# Minibinder design against a Vibrio DUF4265 protein

The target is a DUF4265 domain-containing protein from Vibrio.

Target sequence: MQDVKVRFDLEILEDGFPPVGSETLNGQLVGENEVKLDNTPFFAESVASGDILGCRQVSSGVFQYENVIAPSGNKAISIIFVDDGCKESVYQYLKGCGCYCEYGEFDGFNMLALSVDKGMDFEKIITYLNKQERLGVISYAELCV

Starting minibinder sequence: RLSIAERMRRVAEERFGGGDDLPEKMREYRDELPPLPPDERDWDVETFDYPNGDRFRVYRRKR

The two are predicted to dock like this:
Amino acid sequence: MQDVKVRFDLEILEDGFPPVGSETLNGQLVGENEVKLDNTPFFAESVASGDILGCRQVSSGVFQYENVIAPSGNKAISIIFVDDGCKESVYQYLKGCGCYCEYGEFDGFNMLALSVDKGMDFEKIITYLNKQERLGVISYAELCV
Amino acid sequence: RLSIAERMRRVAEERFGGGDDLPEKMREYRDELPPLPPDERDWDVETFDYPNGDRFRVYRRKR
Repeated sequence: MQDVKVRFDLEILEDGFPPVGSETLNGQLVGENEVKLDNTPFFAESVASGDILGCRQVSSGVFQYENVIAPSGNKAISIIFVDDGCKESVYQYLKGCGCYCEYGEFDGFNMLALSVDKGMDFEKIITYLNKQERLGVISYAELCV
Repeated sequence: RLSIAERMRRVAEERFGGGDDLPEKMREYRDELPPLPPDERDWDVETFDYPNGDRFRVYRRKR
């Protein structure tokens, strides 16, 4: 299978956030204009790791996202670290729950994107995240649930 | 409820106060952040540079 890039256009609001107008994720070409998503997004909404995406090729090895053909059932959550001193403990807890996690650094934001496989205890994860948010450790958004 | 974009704006606002230049202040703050992973040698790093100087770095655990 061929490794490819998938580009997602992002809307930058009047306040200048997010600080980037696109997000590029990795995927595997599984059909002529069909890509299996390999990463979990930090910004793109309504897509999750393992989704089969309908895409349009825009250059060699680079595809533009158009739609979801087959959802994986996985969930995608994006986390901003408010208190960077706790990032390792947050990461280890979520990894210990079985989540796939990636760190991201965006113009002065330290972030964690996580994928929650279908069948995992999503309520336990959300309960933990809500507690960390209440304590002022993180801010988080559900990108695909 | 709140989008990731709105949450980013609120984090920046708490860090620097209100104002019109929050994205620029966050860009300048980039060099003061502690490193994300403790040892980048254990991580695969992908960097995305944008024409306006913005930078996005993604870290995946090596297998």

All structures and outcomes here are computed predictions, not experimental measurements.

## The helices and the loop after helix 2

Trial 1 makes R27Q in the binder's helix 2, where arginine rests against target D107. The predicted consequence is weaker binding, so the starting sequence remains the working design. Glutamine only grazes D107, and binder P23 loses target G16 and F17. A long, positive side chain probably suits this acidic neighbor better.

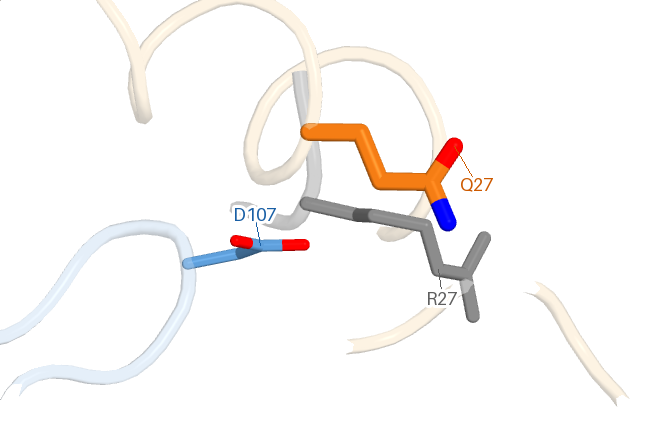
R27Q beside target D107, with the old side chain in gray, the new one in orange and the target in blue. Dashes in these pictures mark polar contacts in a single prediction; only those that persist from model to model count as bonds in the text.

Trial 2 makes R9Q+R30F+R57E. Binder R9 (helix 1) and R30 (helix 2) form salt bridges with target D15 and D107, respectively, while R57 (strand 2) pairs backbones with target E105. Against the working design, the variant is predicted to bind far more poorly. It cannot be placed reliably on the target. Removing positive charge from beside acidic residues is a plausible cause, though no substitution is isolated.

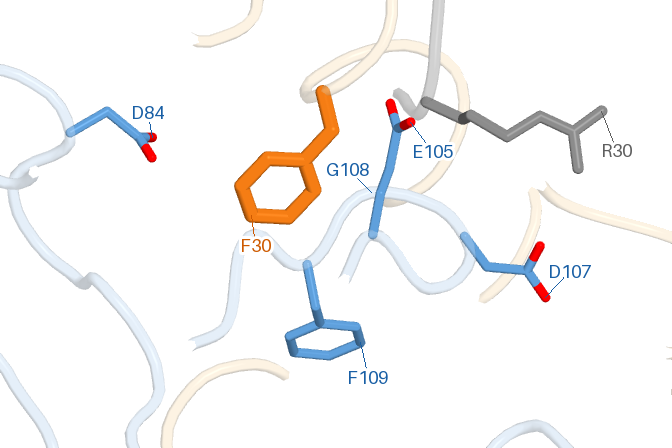
R30F, with the variant laid onto the working design's pose, near target D84, E105, D107, G108 and F109.

Trial 3 makes L36F in the loop after helix 2, where leucine sits among target K87, Y103, E105 and N110. The prediction reads as a probable loss in affinity. Phenylalanine keeps these neighbors except E105, suggesting that a rigid ring fits the site less well.

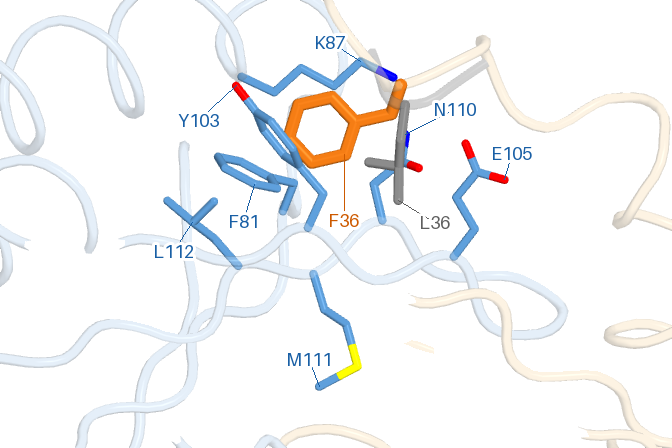
L36F among target K87, Y103, E105 and N110.

Trial 4 makes A5N+R7H+L36Y. In helix 1, A5 touches target L13 and F17, while R7 forms a salt bridge with target E133 and hydrogen bonds to S139 and the Y140 backbone. Binder L36 occupies the site just described. Compared with the working design, the set is predicted to reduce affinity. N5 trades target F17 for P18, H7 keeps the hydrogen bonds without the salt bridge, and Y36 loses target E105 and N110. Any of these may contribute, even though binder R1 takes over the bridge to E133.

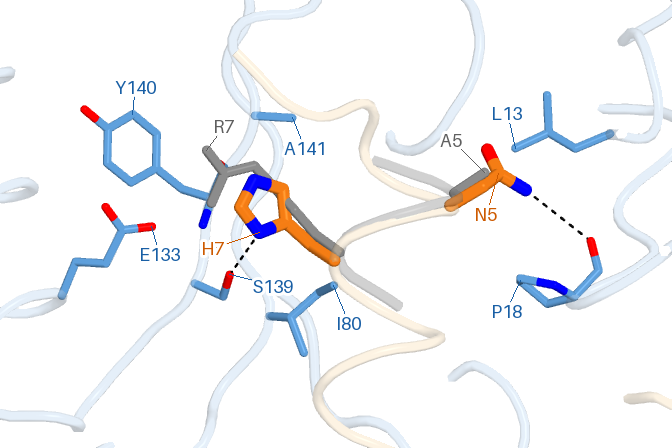
R7H and A5N with target L13, P18, E133, S139 and Y140.

Trial 5 makes R27H, again replacing the arginine against target D107. The prediction marks it as strongly affinity-reducing. No dependable bound arrangement emerges, so its contacts are unknown. Histidine, like glutamine, is shorter than arginine and largely neutral, which fits a need for reach or charge here.

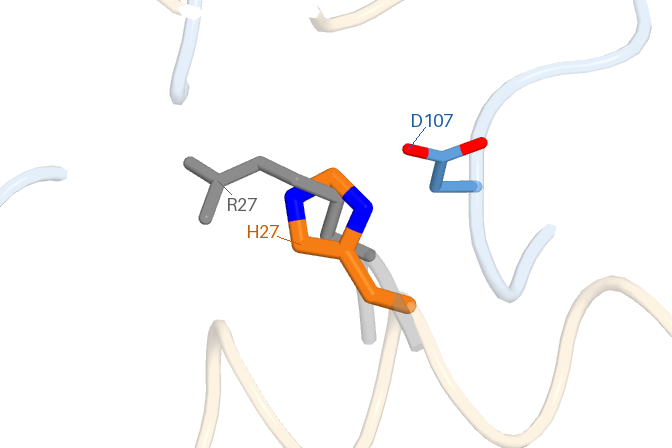
R27H beside target D107.

Trial 6 makes E6D at a helix 1 position with no consistent target contact. The expected consequence is preserved binding, and the working design keeps E6. Aspartate merely brushes target L13, so shortening this peripheral acid probably matters little.

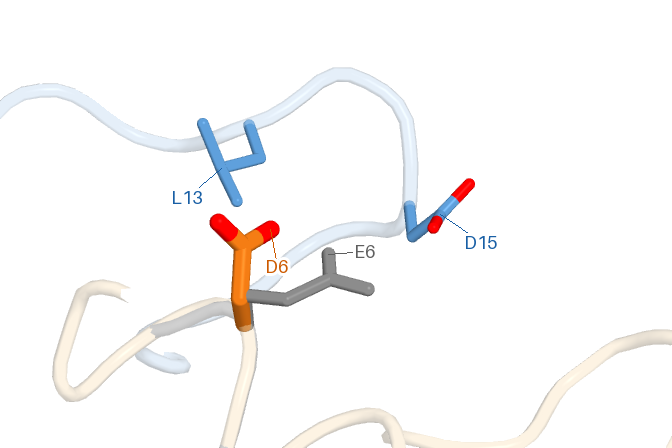
E6D near target L13 and D15.

Trial 7 makes L33I in the loop, where leucine lies against target G108, F109 and N110. Against the working design, predicted binding is about unchanged, and the substitution is not kept. Isoleucine retains only G108, while binder V58 and Y59 gain target F106 and E105, respectively. The lost contacts may be dispensable, or offset by these gains.

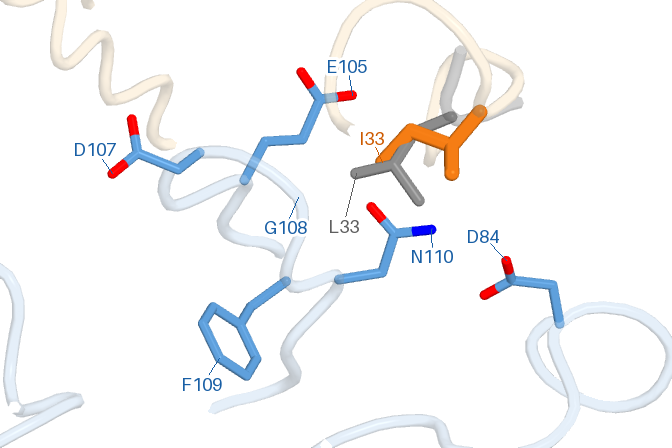
L33I beside target G108, F109 and N110.

## The strands and the adjoining loop

Trial 8 makes E46W+F48N+R61I. In strand 1, E46 forms a salt bridge with target K5 and a hydrogen bond to N26, and F48 rests on target T24. In strand 2, R61 lies near the like charge of target K95. The likely result is a large loss in predicted affinity. The binder shifts: W46 bonds to the backbone of target T24, N48 skims target S22 and E23, and I61 meets target Y103. Disrupting strand 1 may outweigh any relief of repulsion, but the effects cannot be separated.

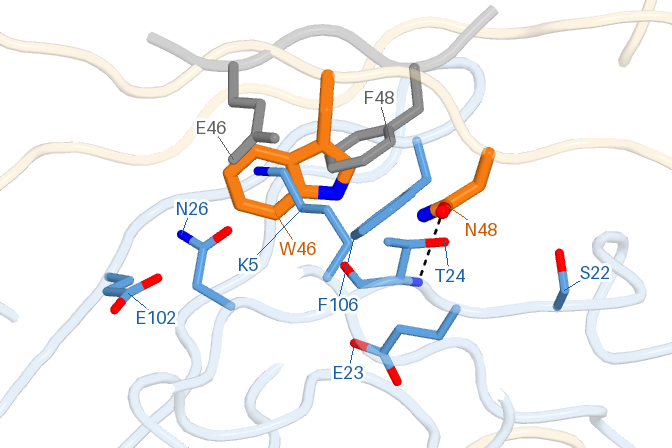
E46W and F48N with target K5, S22, E23, T24 and N26.

Trial 9 makes L33M at the loop leucine touching target G108, F109 and N110. Compared with the working design, it is predicted to lower affinity. Methionine loses F109, and binder P34 leaves target D84. Isoleucine also loses F109 without a penalty, so methionine's flexible, unbranched chain may be the problem, supporting the loop less well.

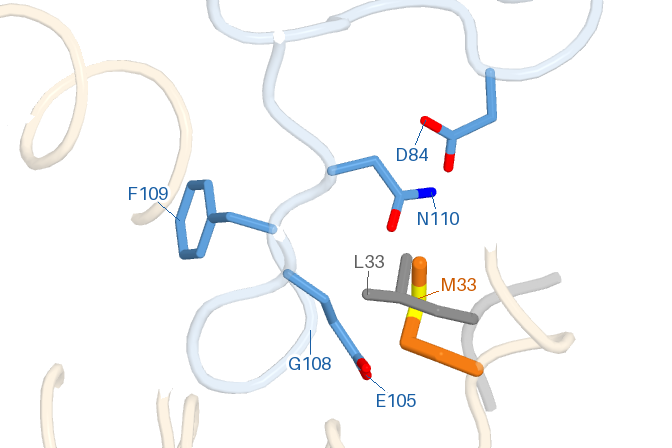
L33M near target D84, G108, F109 and N110.

## The helical face and its surroundings

Trial 10 makes I4F+A5F+L36N. Binder I4 sits in a largely hydrophobic patch of target F43, S78, I80, M111, A141 and L143. A5 touches target L13 and F17, and L36 lies by target K87 and Y103. The set is classed as affinity-reducing in the prediction. F4 gains target Y140 but loses F43 and L143, while F5 reaches target L10, P18 and F43. N36 hydrogen-bonds to target K87, E105 and N110. A poorer fit at position 4 or the cost of burying an amide at 36 could be responsible, but neither is tested alone.

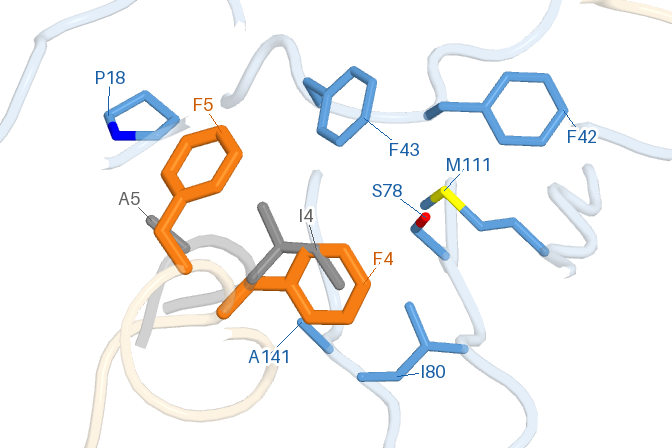
I4F and A5F with target P18, F43, S78, I80, M111 and A141.

Trial 11 makes Y29F in helix 2, where tyrosine leans on target G108. The computed consequence is essentially preserved binding, and Y29 stays. Phenylalanine makes the same contact, suggesting that the hydroxyl adds little.

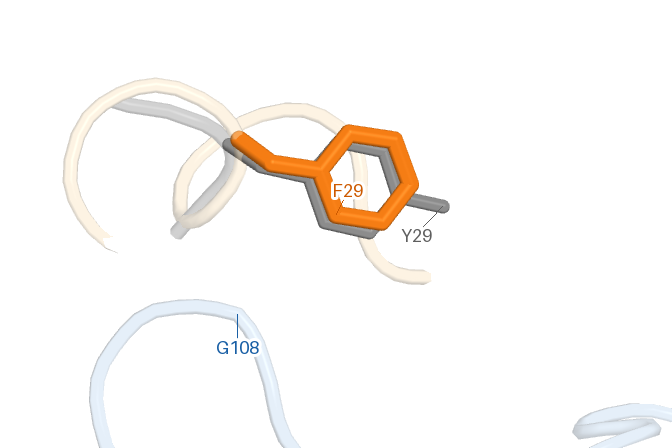
Y29F beside target G108.

Trial 12 makes M8L+L36K+Y50H. In helix 1, M8 nestles among target F17, P18, P19, F43, I80 and F109. Binder L36 adjoins target K87 and Y103, and Y50 in strand 1 touches target V20 and bonds to the S22 backbone. The variant is predicted to be a much poorer binder than the working design. L8 loses target P18 and P19, K36 only grazes target N110, and H50 holds target S22 but not V20. Reduced nonpolar contact and a lysine placed near target K87 are both possible causes.

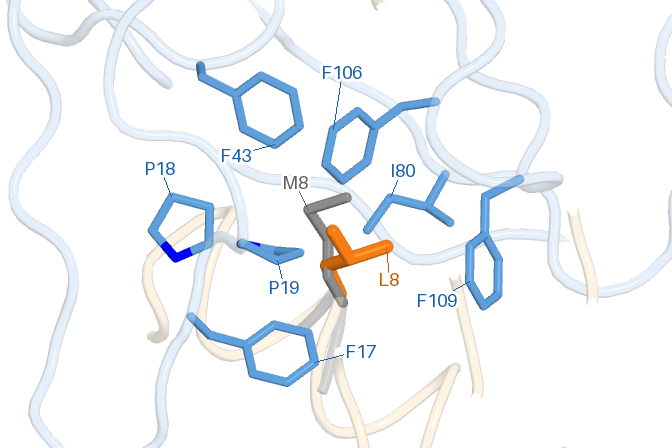
M8L among target F17, P18, P19, F43, I80 and F109.

Trial 13 makes A12V in helix 1, where alanine touches target F17. The prediction points to a probable drop in affinity. Valine adds target F109, but binder V11 loses target I80 and binder L22 loses target F17. The bulkier residue may displace its neighbors, and valine also favors helices less than alanine does.

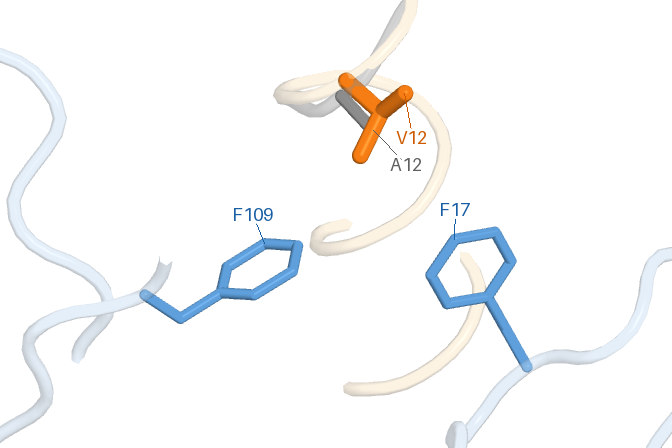
A12V beside target F17 and F109.

## Strand 2 and the contacts around target F106

Trial 14 makes F56L in strand 2, where phenylalanine lies against target F106. Compared with the working design, it is predicted to enhance affinity, and F56L is carried forward. Leucine still touches F106. Binder M8 now reaches it too while releasing target P19, and binder D54 and Y59 gain target V20 and E105, respectively. The smaller side chain may let the surrounding interface settle closer.

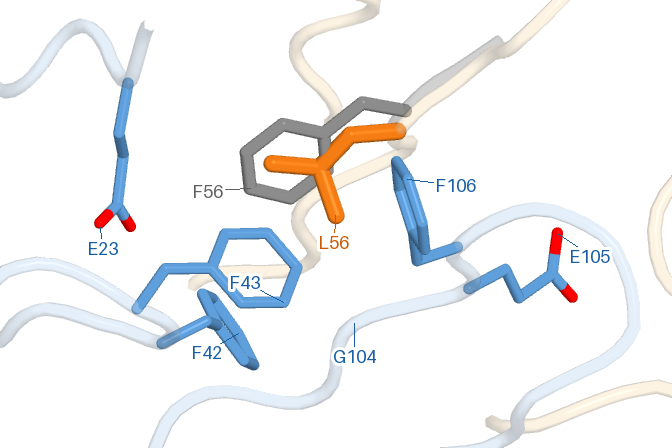
F56L near target F42, F43, E105 and F106.

Trial 15 makes M8L alone. In the working design, this methionine now contacts target F17, F43, I80, F106 and F109. The substitution is modelled as strongly affinity-reducing. Leucine trades F17 for target P18, while binder M26 and R27 lose target G108 and D107, respectively. Methionine's longer, flexible chain probably threads between the aromatic rings better than a branched one, which also fits trial 12.

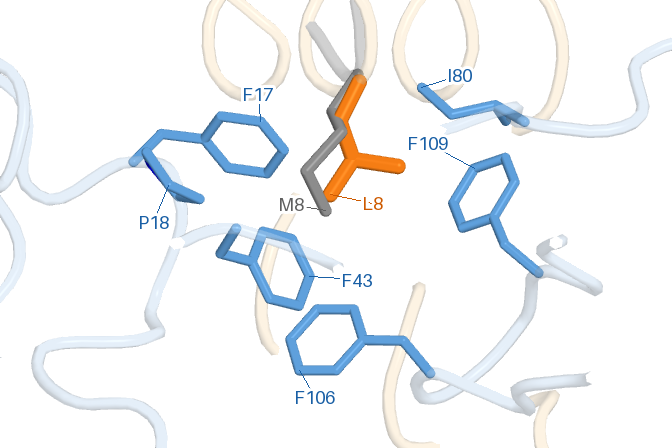
M8L among target F17, P18, F43, I80, F106 and F109.

Trial 16 makes Y59I in strand 2. The tyrosine pairs backbones with target Y103, lies against Y103 and E105, and hydrogen-bonds to E105. The predicted consequence is greatly weakened binding. Isoleucine keeps the Y103 interactions but loses E105, and binder M26 parts from target G108. Strand pairing alone seems insufficient without tyrosine's reach and hydrogen bonding.

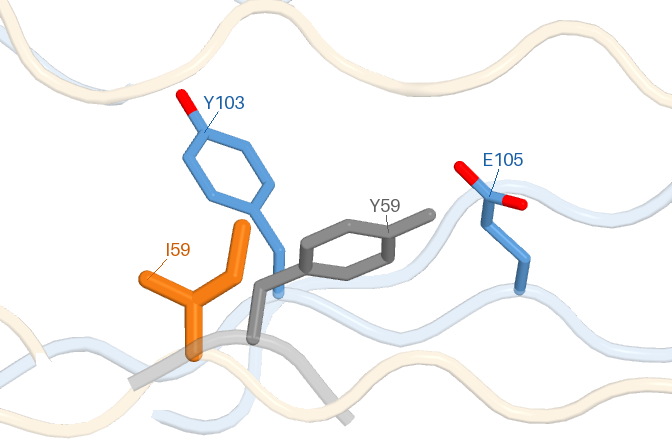
Y59I beside target Y103 and E105.

Trial 17 makes L33M with F56L now in place, and the leucine still touches target G108, F109 and N110. Against the working design, it is predicted to give a poorer binder. Methionine again loses F109, and binder P34 loses target D84 and its backbone hydrogen bond to N110. The recurring change at P34 supports the idea that methionine unsettles the loop.

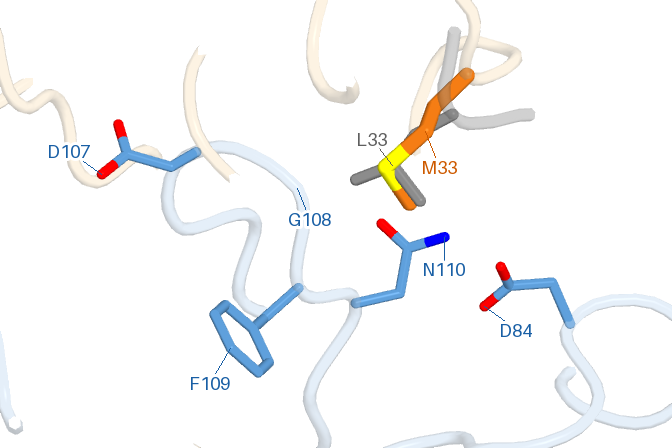
L33M with target D84, D107, G108, F109 and N110.

Trial 18 makes A5F+P23N+D54S. Binder A5 touches target F17, and P23 in helix 2 rests on target G16, F17 and P19. D54 in strand 2 contacts target P19, V20, F106 and the similarly charged D107. The prediction reads as a probable gain in affinity, and the set joins the working design. F5 reaches target L10, P18 and F43, N23 hydrogen-bonds to the backbone of target G16, and S54 hydrogen-bonds to target D107. Better hydrophobic filling, new polar bonds and relieved repulsion may all help. None is isolated, and A5F also appears in the unfavorable set of trial 10.

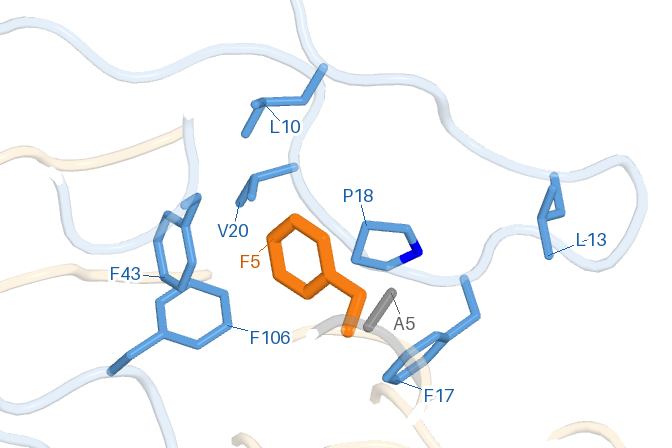
A5F among target L10, L13, F17, P18 and F43.

## The whole interface

The best design overall carries A5F+P23N+D54S+F56L and is predicted to bind far better than the starting design.

Final sequence: RLSIFERMRRVAEERFGGGDDLNEKMREYRDELPPLPPDERDWDVETFDYPNGSRLRVYRRKR

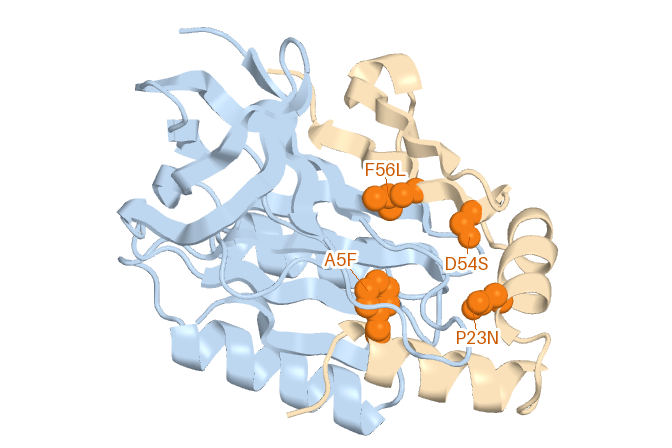
The final complex, with the target in pale blue, the binder in pale orange and side chains that differ from the start as orange spheres.

The predictions favor a helix 1 whose nonpolar side chains match the target surface around F17, F43, I80 and F109. The clearest preferences are flexible methionine over leucine at binder position 8 and small alanine over valine at 12. Binder I4 and F5 extend this face, and R7 and R9 pair with target E133 and D15, although these positions are tested only in combinations.

Along target Y103 to D107, the predictions favor backbone pairing by strand 2, supported by leucine at binder position 56 and tyrosine at 59. Acidic target D107 appears best served by positive or neutral polar partners, here binder R27, R30 and S54. On strand 1, the favored design keeps an acid at 46 facing target K5 and aromatic residues at 48 and 50. The binder's loop does best with leucine or isoleucine at 33 and leucine at 36.

The predictions argue against removing arginines that face target acids, placing methionine at binder position 33 or a ring at 36, and putting branched aliphatic side chains at 8, 12 or 59. Conservative changes at 6 and 29 make little difference. Extra bulk is no dependable route to higher predicted affinity, so a side chain is best judged by what happens to its neighbors' contacts as well as its own.